Student: The target is restriction endonuclease subunit S from Macrococcus, perhaps only one domain of it. In type I restriction systems, this subunit recognizes the DNA sequence. I also have an 87-residue minibinder to start from.
Target sequence: MRIEEVAQVSAGTLVSRLKEDSQGTTYYLYDQYAHAKDQMKYLDYKHEYKPVTVSDTKNLVFVEKDDLIVNLSSCEVAYPDDEHVGFILPYNYCKIVINDANEIAPNYIRSWFNESPEARKQLHLITQGASLVKKLSIQQIKQLNITLPDIERQRLIGKIYYSRQIIKFKQRHKQHLLDILISNTLYTGGKK
Starting binder: LDNNDVREELIDLLREYVEDFRRLRRLFREFFRENGDDDPDDRDDVRRLFRLIFRFFGDDGDGGDFYPFFFNDDDDDDLDDDDDRRD

Structure prediction before any mutation:
């Protein structure tokens, strides 16, 4: 089945053409740090999101709850944390909204994009011969072919994927804590 | 964070690791039970991998015999095949 048969795919905001208005409402821009965090990657540094103040929101695309956010350059898919709901989604991302969660499981489509050989083969063909700044288009995402096993198998694959992301997150967190402990022991005597 | 705080957080995280891997093992058992088309060698390799992982947790107990306190994950080592409707 094509992705467009099971989901709605829409582009983000062309932020370079935003008209800032100091009398408007302040929003934050969704960025690579947000996207990595929404992939459940452990990040050991703090980050400040970029604010923009606008009054006209008519043509803005926002991150919404239960969106799937695709980075069009990396072809990676994330599920937004509640912290990022209401951020302005820039044009180098798109969002995928599943039509029916009983037909396609959200964590299955994430795992399929991020890890499946079926997705990797198609994405590799699309990006073959690409110039320096090449991105997936919305149309290319819509036309990707996804094999859908029955919904129960999709949910199992999705649960395995999610469980693995938890383990990966904690493994990186563990490594960070261990690095702190070792550094303190080797160079500061590990006092207190 | 001082070293005592880091050490306690690390210990708590390592305890969570065992439970996370136990949950992942249960999910794989369910996955193989519901898909009879899998390569038997792949299924057996995954089972051996989890057996190795849990043996490693038992062998690496800083508080001594870590393994006796985690014997309750033995209930899935006795499942010998993918015909696990019995279990």
């Amino acid at each position: 089945m094509r992705i467009e048969e099971v989901a709605q795919v829409s582009a983000g905001t062309l932020v370079s053409r935003l008209k800032e208005d100091s009398q408007g409402t302040t929003y934050y821009l969704y960025d690579q740090y947000a996207h990595a965090k929404d992939q459940m990657k452990y990040l050991d540094y703090k980050h400040e999101y970029k604010p923009v103040t606008v009054s006209d929101t008519k043509n803005l695309v926002f991150v919404e709850k239960d969106d799937l956010i695709v980075n069009l350059s990396s072809c990676e898919v994330a599920y937004p944390d509640d912290e990022h709901v209401g951020f302005i989604l820039p044009y180098n991302y798109c969002k995928i909204v599943i039509n029916d969660a009983n037909e396609i499981a959200p964590n299955y489509i994430r795992s399929w994009f991020n890890e499946s050989p079926e997705a990797r083969k198609q994405l590799h063909l699309i990006t073959q011969g690409a110039s320096l700044v090449k991105k997936l288009s919305i149309q290319q995402i819509k036309q990707l072919n996804i094999t859908l096993p029955d919904i129960e198998r999709q949910r199992l694959i999705g649960k395995i994927y999610y469980s693995r992301q938890i383990i990966k997150f904690k493994q990186r967190h563990k490594q960070h804590l261990l690095d702190i402990l070792i550094s303190n022991t080797l160079y500061t005597g590990g006092k207190k | 964070l001082d070293n005592n705080d880091v050490r306690e957080e690390l210990i708590d995280l390592l305890r969570e690791y065992v439970e996370d891997f136990r949950r992942l093992r249960r999910l794989f058992r369910e996955f193989f039970r519901e898909n009879g088309d899998d390569d038997p060698d792949d299924r057996d390799d995954v089972r051996r991998l989890f057996r190795l992982i849990f043996r490693f947790f038992g062998d690496d107990g800083d508080g001594g015999d870590f393994y006796p306190f985690f014997f309750n994950d033995d209930d899935d080592d006795d499942l010998d095949d993918d015909d696990d409707r019995r279990d």
Where does the binder sit?

Tutor: Mostly on two stretches of target helix, Glu152 to Ile160 and Tyr162 to Thr185. The surface mixes greasy residues (Leu156, Ile160, Ile167, Leu177, Leu181) with basic ones (Arg153, Lys159, Lys170, Lys174), and Asp150 and Glu152 add negative charge at one end. The binder's long first helix lies along it. Remember that every pose and every verdict here is a structure model's opinion of the interface; none comes from a lab bench.

Student: Would ordering L10I, L14S and R86Y together give me a better predicted binder than the starting design?

Tutor: In the first helix, Leu10 touches the target's Lys174 and Leu177, and Leu14 touches Lys174. Arg86, in the tail loop, has no lasting contact. The prediction is yes, a better binder, so all three mutations are carried forward. Ile10 keeps both contacts and Ser14 only grazes Lys174. Tyr86 now lies against the target's Tyr162, Ser163 and Ile166, while its backbone hydrogen-bonds to Asn107. The tyrosine's broad ring probably helps, though the three mutations aren't separated.

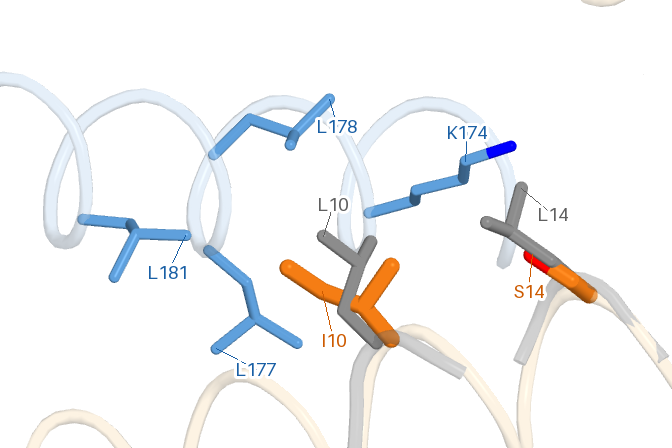
Close-up of L10I and L14S, with the old side chains in gray, the new ones in orange and the target's Lys174, Leu177, Leu178 and Leu181 in blue. Each close-up shows one of several predicted models, with close polar atoms joined by dashes; the text goes by what most predictions agree on, which may be fewer bonds.

Student: Any predicted binding penalty from E9I, F28Y and D83I?

Tutor: Glu9 hydrogen-bonds to the target's His173 and rests on Leu177. Phe28, further along the helix, covers Ile160, and Asp83 in the tail loop brushes Tyr162. Yes, a penalty is predicted, and the working design stays as it is. Ile9 keeps Leu177 but loses the hydrogen bond, Tyr28 still covers Ile160, and Ile83 touches nothing steadily. One possible cost is the polar hydroxyl that tyrosine brings to greasy Ile160, but the variant can't single it out.

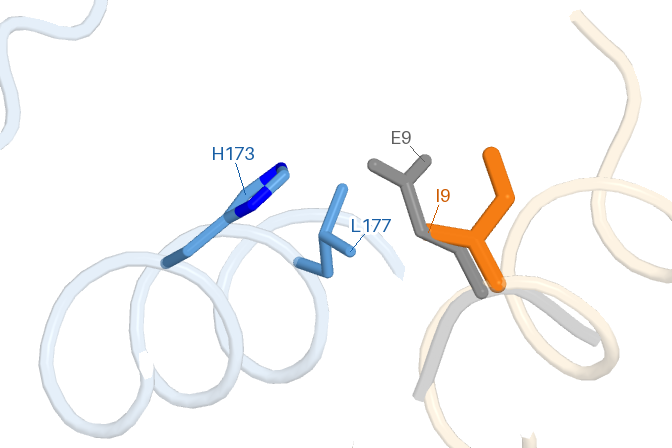
Close-up of E9I beside the target's His173 and Leu177.

Student: Does the variant with E30L, N35Q and D87H leave predicted binding intact?

Tutor: Near the end of the first helix, Glu30 lies on the target's Leu156 and Asn35 grazes Arg153. Asp87, at the binder's very end, forms a salt bridge with Lys159. Yes, binding is predicted to be essentially untouched, and the working design doesn't change. Leu30 keeps Leu156, Gln35 sits more firmly on Arg153, and His87 reaches nothing. The tail's salt bridge may therefore be worth little, or the firmer Gln35 may offset its loss.

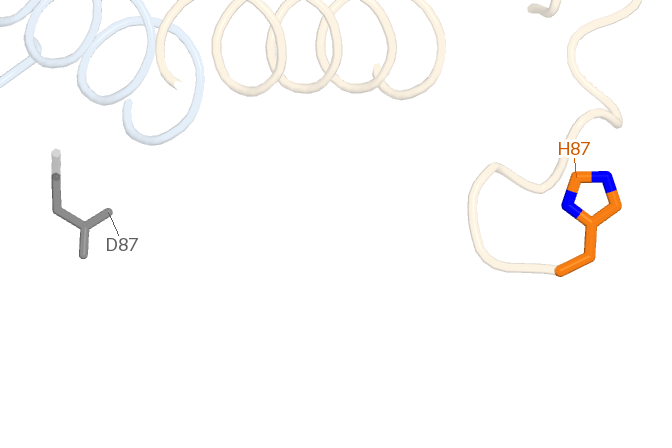
Close-up of D87H, with the old binder laid onto the new pose; no target residue is close enough to be drawn.

Student: Does a variant with E9Q, F28N and Y86S retain, exceed or fall short of the working design's predicted binding?

Tutor: Glu9 and Phe28 have the roles I described, at His173 with Leu177 and at Ile160. Tyr86 covers the target's Tyr162, Ser163 and Ile166, with its backbone bonded to Asn107. The variant is predicted to fall short, so none of it is kept. Gln9 and Asn28 only graze their old partners, and Ser86 loses all of its contacts, although Asp20 gains one with Lys170. Serine is likely too small to replace the tyrosine ring, but the other two mutations may share the blame.

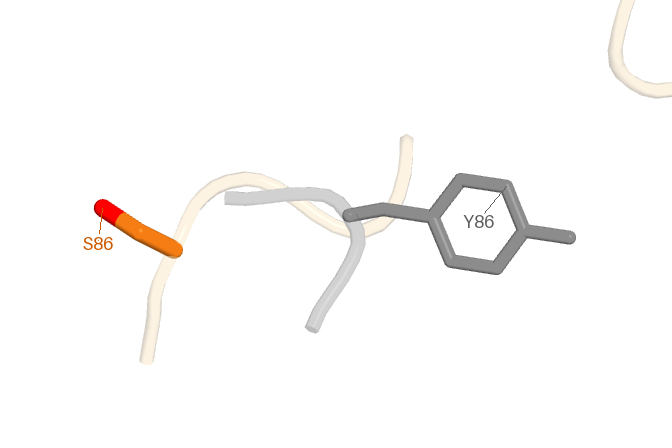
Close-up of Y86S, with the old binder laid onto the new pose; no target residue is close enough to be drawn.

Student: Would L13F, F21N and E30K give me a better predicted binder than I have now?

Tutor: Leu13 nestles among the target's Lys170, His173 and Lys174. Phe21 covers Ile167, and Glu30 covers Leu156. No, the prediction is a far worse binder, and the working design stands. Phe13 loses His173, Asn21 only grazes Ile167, and Lys30 stays on Leu156. Arg7, Ile10 and Glu16 each lose a contact too, while Phe31 and Asn35 gain one. Phenylalanine may be too bulky for Leu13's place, though the mutations came as a set.

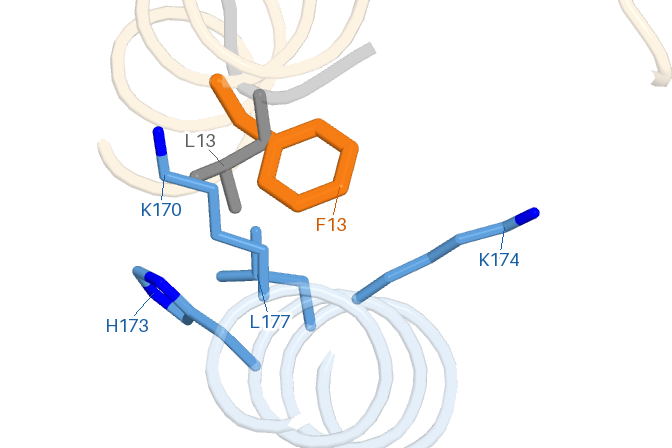
Close-up of L13F near the target's Lys170, His173, Lys174 and Leu177.

Student: Any predicted binding penalty from S14T, D20P and G58A?

Tutor: Ser14 grazes the target's Lys174. Asp20, mid-helix, touches Ile167 and forms a salt bridge with Lys170. Gly58, in a loop, brushes Gln171. Yes, a penalty is predicted, and the mutations are dropped. Thr14 does gain a hydrogen bond to Lys174, and Pro20 rests on Ile166 and Ile167, but the salt bridge is gone, Ala58 touches nothing, and Leu13 and Leu24 each lose a contact. Proline tends to disrupt the middle of a helix, which is the likeliest reason.

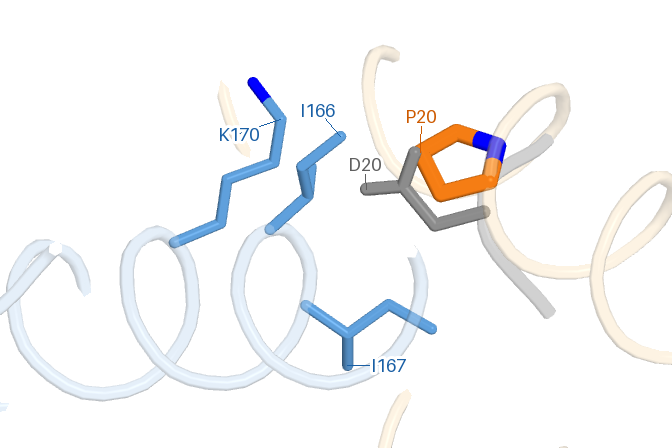
Close-up of D20P near the target's Ile166, Ile167 and Lys170.

Student: Does the variant with Y17L, E34Y and F57L leave predicted binding intact?

Tutor: Tyr17 touches the target's Lys170 and Gln171, and its side chain hydrogen-bonds to Gln171's backbone. Glu34 lies on Leu156. Phe57, in the second helix, touches Lys168 and Gln171, with a backbone hydrogen bond to the latter. Yes, and binding is predicted to improve, so all three join the working design. Leu17 adds Ile167 to its contacts. Tyr34 hydrogen-bonds to Asp150 and also covers Glu152, Arg153 and Leu156, whereas Leu57 touches nothing. Removing Glu34's negative charge from this acidic corner probably helps, but the gain belongs to the set.

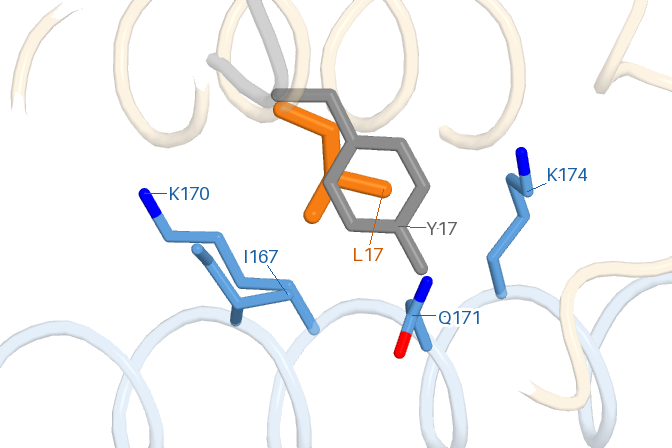
Close-up of Y17L near the target's Ile167, Lys170, Gln171 and Lys174.

Student: How about L13V, D20I and L27V: does that variant retain, exceed or fall short of the working design's predicted binding?

Tutor: Leu13 and Asp20 hold the places we've discussed, and Leu27 covers the target's Lys159 and Ile160. It is predicted to fall short, so the working design is unchanged. Val13 keeps only Lys170. Ile20 lies on Ile166, Ile167 and Lys170 without a salt bridge, and Val27 holds both of its contacts. Leu24 also loses Arg164 and Ile167. Valine's smaller side chain at position 13 is a plausible contributor, not a proven one.

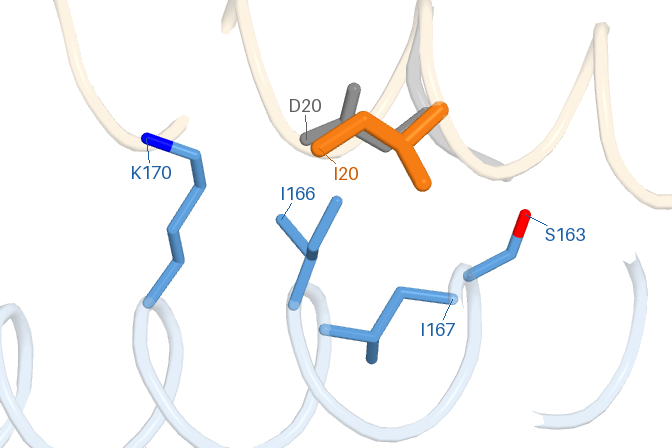
Close-up of D20I near the target's Ser163, Ile166, Ile167 and Lys170.

Student: Would E30G, N35D and G63S give me a better predicted binder?

Tutor: Glu30 now only grazes the target's Leu156, Asn35 hydrogen-bonds to Arg153, and Gly63 sits in a loop away from the target. No, an equivalent binder is predicted, and the mutations aren't adopted. Gly30 grazes Leu156 just as before, Asp35 forms a salt bridge with Arg153, and Ser63 stays clear. Aspartate's charge suits arginine, which may be why losing asparagine costs nothing visible.

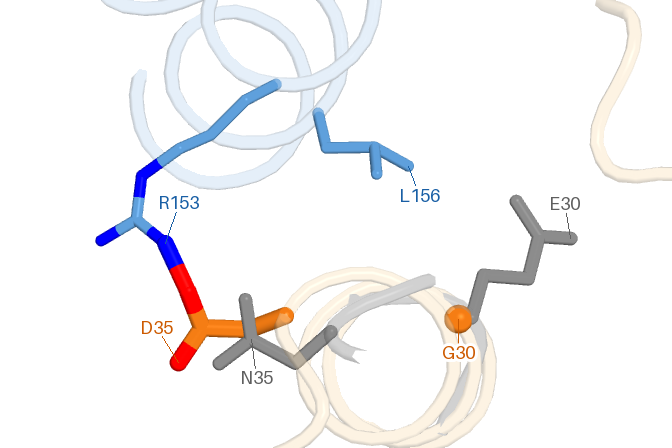
Close-up of N35D and E30G near the target's Arg153 and Leu156.

Student: Any predicted binding penalty from R7A, E30D and G63S?

Tutor: Arg7, early in the first helix, rests on the target's Leu181. Glu30 grazes Leu156 and Gly63 touches nothing. None is predicted, and no bonus either, so the working design remains. Ala7 is too short to keep Leu181, Asp30 still grazes Leu156, and Ser63 makes no contact. Arg7's contact probably contributes little.

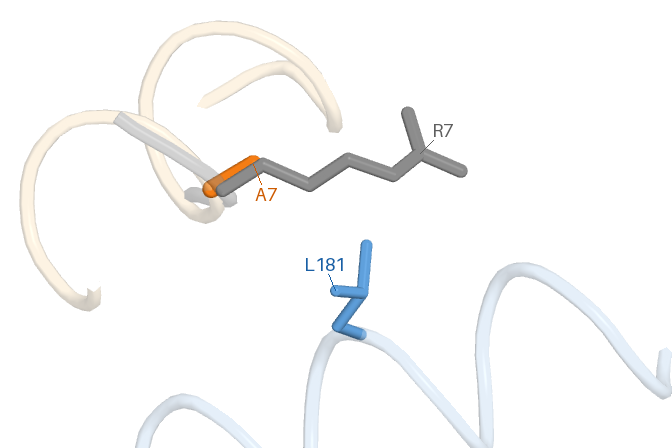
Close-up of R7A near the target's Leu181.

Student: Does the variant with L17V, F21Y and Y34Q leave predicted binding intact?

Tutor: Leu17 covers the target's Ile167, Lys170 and Gln171, Phe21 covers Ile167, and Tyr34 spans Asp150 to Leu156. Yes, it's essentially untouched by prediction, and the working design is kept. Val17 gives up Ile167, Tyr21 holds it, and Gln34 keeps only Leu156. Meanwhile Leu27 and Glu30 gain Leu156, and Phe31's backbone gains a hydrogen bond to Arg153. Those gains may offset the losses.

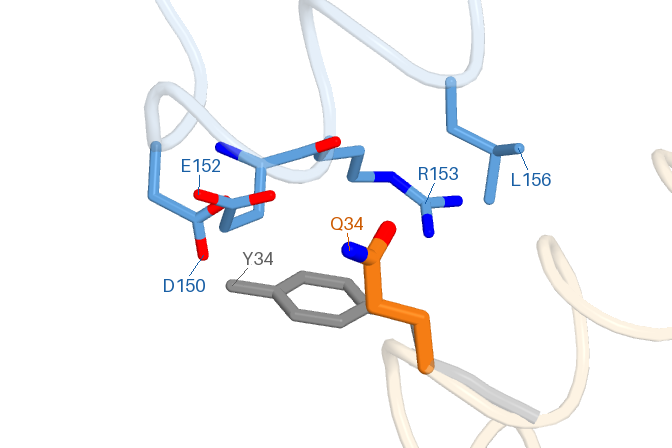
Close-up of Y34Q near the target's Asp150, Glu152, Arg153 and Leu156.

Student: And S14W, E16D and D20V: retains, exceeds or falls short?

Tutor: Ser14 grazes the target's Lys174, while Glu16 and Asp20 both form salt bridges with Lys170. Predicted binding is retained, so nothing is carried forward. Trp14 sits firmly on Lys174, and Asp16 keeps its salt bridge. Val20 trades its own for contacts with Ser163, Ile166 and Ile167, and Leu24 loses Ile167. Greasy valine against the isoleucines may make up for the lost charge pair.

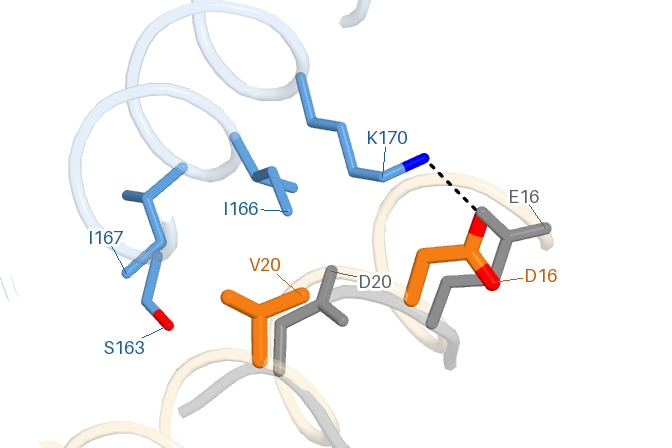
Close-up of D20V and E16D near the target's Ser163, Ile166, Ile167 and Lys170.

Student: Would D20H, F21N and D60G give me a better predicted binder?

Tutor: Asp20 pairs with the target's Lys170, Phe21 covers Ile167, and Asp60 is a loop residue with no contact. No, an equivalent one is predicted, and the working design stays. His20 touches Ile166, Ile167 and Lys170, Asn21 only grazes Ile167, and Gly60 remains clear. Val6 and Ile10 gain Leu181, and Glu30 settles on Leu156. Those added contacts may compensate for the weaker hold at position 21.

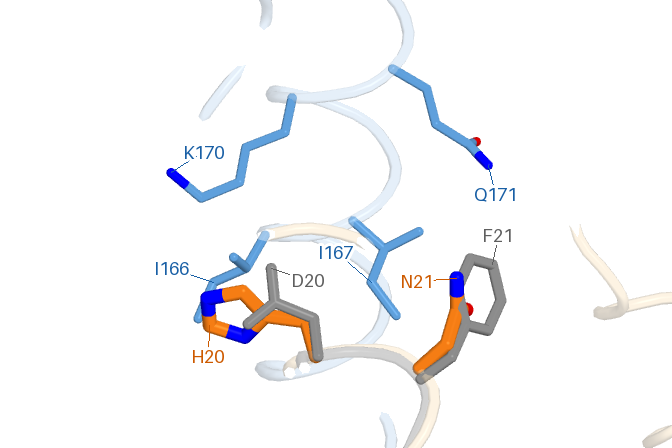
Close-up of D20H and F21N near the target's Ile166, Ile167, Lys170 and Gln171.

Student: Any predicted binding penalty from E30Q, Y34L and N35L?

Tutor: Glu30 grazes the target's Leu156. Tyr34 bonds to Asp150 and covers Glu152, Arg153 and Leu156, and Asn35 bonds to Arg153. None is predicted, and no bonus either, so these mutations are left out. Gln30 and Leu34 both rest on Leu156, but Leu35 only grazes Arg153, and both hydrogen bonds vanish. The contacts alone don't explain why that costs nothing.

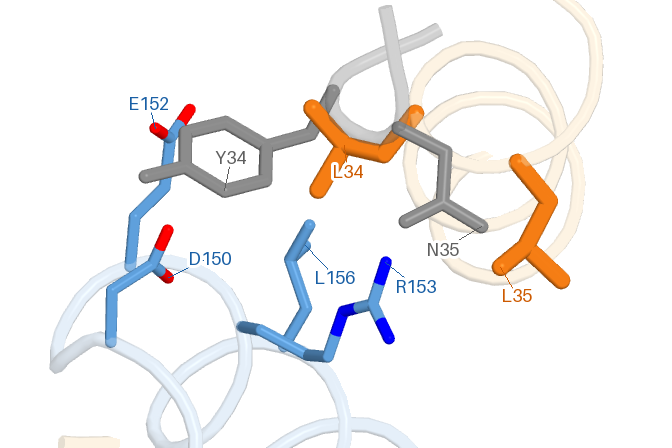
Close-up of Y34L and N35L near the target's Asp150, Glu152, Arg153 and Leu156.

Student: Does the variant with E9R, S14Y and L27N leave predicted binding intact?

Tutor: Glu9 bonds to the target's His173 and touches Leu177, Ser14 grazes Lys174, and Leu27 covers Lys159 and Ile160. Yes, essentially untouched, the model predicts, and the working design holds. Arg9 keeps only Leu177, Tyr14 sits on Lys174, and Asn27 swaps its contacts for a hydrogen bond to Ser163. Leu24, Phe31 and Asp83 each gain a contact, while Ile10 loses Lys174. Polar asparagine suits serine, which may soften the loss of leucine.

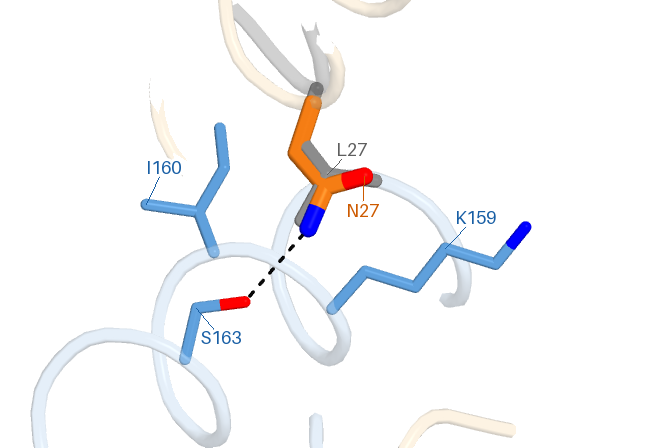
Close-up of L27N near the target's Lys159, Ile160 and Ser163.

Student: What about N3R, R7G and L17K: retains, exceeds or falls short?

Tutor: Asn3 hydrogen-bonds to the target's Asn184 and touches Leu181, as does Arg7. Leu17 covers Ile167, Lys170 and Gln171. It is predicted to fall far short, and the working design stands. The whole pose shifts: Arg3 keeps Leu181 but not the hydrogen bond, and Gly7 and Lys17 touch nothing. A lysine facing the target's Lys170 would suffer like-charge repulsion, a likely part of the trouble.

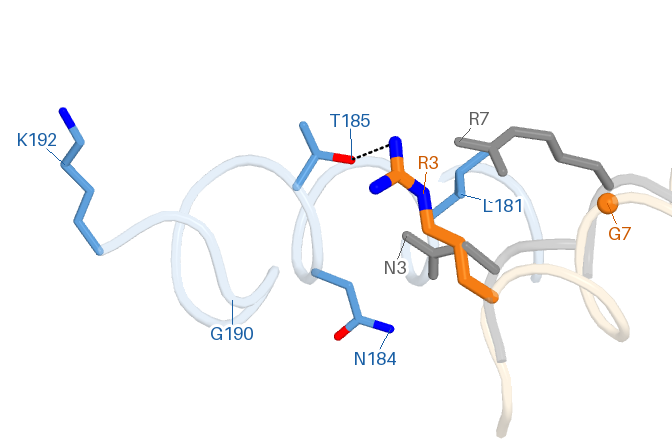
Close-up of N3R and R7G near the target's Leu181, Asn184, Thr185, Gly190 and Lys192.

Student: Would V6L, E30D and D42L give me a better predicted binder?

Tutor: Val6 touches the target's Leu177, Glu30 grazes Leu156, and Asp42, in the second helix, touches nothing. Yes, a better binder is predicted, and all three are carried forward. Leu6 reaches Leu177, Ile180 and Leu181. Asp30 still grazes Leu156 and Leu42 stays clear, while Ile10, Asp83 and Arg85 gain contacts. Leucine's longer side chain probably fills this greasy patch better, though the mutations weren't tested apart.

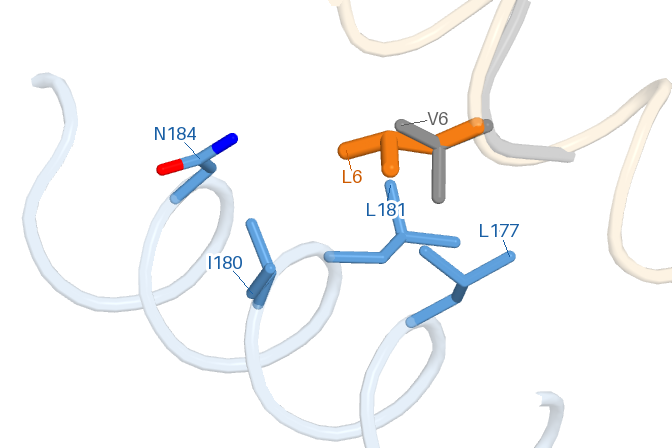
Close-up of V6L near the target's Leu177, Ile180, Leu181 and Asn184.

Student: Any predicted binding penalty from F28Y, F31L and N35L?

Tutor: Phe28 covers the target's Ile160. Phe31 spans Arg153, Ile157 and Ile160, and Asn35 bonds to Arg153. Yes, a penalty is predicted, and the mutations are rejected. Tyr28 keeps Ile160, Leu31 holds Ile160 and adds Leu156 but loses Arg153 and Ile157, and Leu35 loses its hydrogen bond. Ile10 also loses Leu181. Leucine probably covers less surface than Phe31's ring, but blame can't be assigned to it alone.

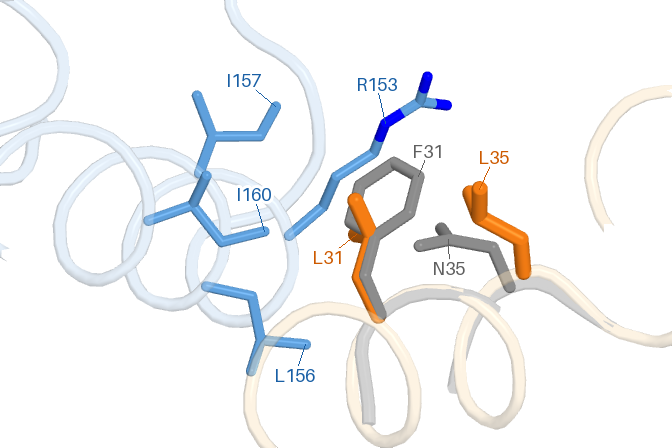
Close-up of F31L and N35L near the target's Arg153, Leu156, Ile157 and Ile160.

Student: So which design is best overall?

Tutor: The one that took in V6L, E30D and D42L, on top of L10I, L14S, R86Y, Y17L, E34Y and F57L. It is predicted to bind far better than the starting design.
Final binder: LDNNDLREEIIDLSRELVEDFRRLRRLFRDFFRYNGDDDPDLRDDVRRLFRLIFRFLGDDGDGGDFYPFFFNDDDDDDLDDDDDRYD

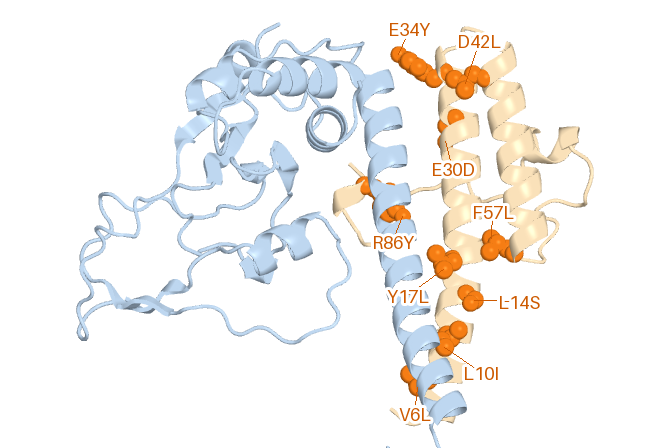
The whole final complex, with the target in pale blue, the binder in pale orange and the side chains that differ from the start as orange spheres.

Student: What does this target want from a binder?

Tutor: The predictions favor a long helix with a greasy face. Leucine at 6 and 13 suits the stretch from Lys170 to Leu181; both valine and phenylalanine at 13 came in losing sets. Position 17 favors leucine, tolerates valine, and should avoid lysine. Phenylalanine is the safer choice at 28 and 31, over Ile160 and its neighbors, since every set that changed either one lost. Position 21 is more forgiving.

Acidic residues at 16 and 20 pair with Lys170, yet valine or histidine at 20 did as well; proline there is best avoided. At 34, tyrosine, glutamine and leucine scored alike, so shedding the negative charge near Glu152 may matter more than the ring. Position 35 takes asparagine, glutamine or aspartate beside Arg153. In the tail, tyrosine at 86 is favored over arginine or serine. Positions 7, 14 and 30 tolerate many side chains. Nearly all of this comes from mutations made in threes, so treat each preference as a lead to test singly.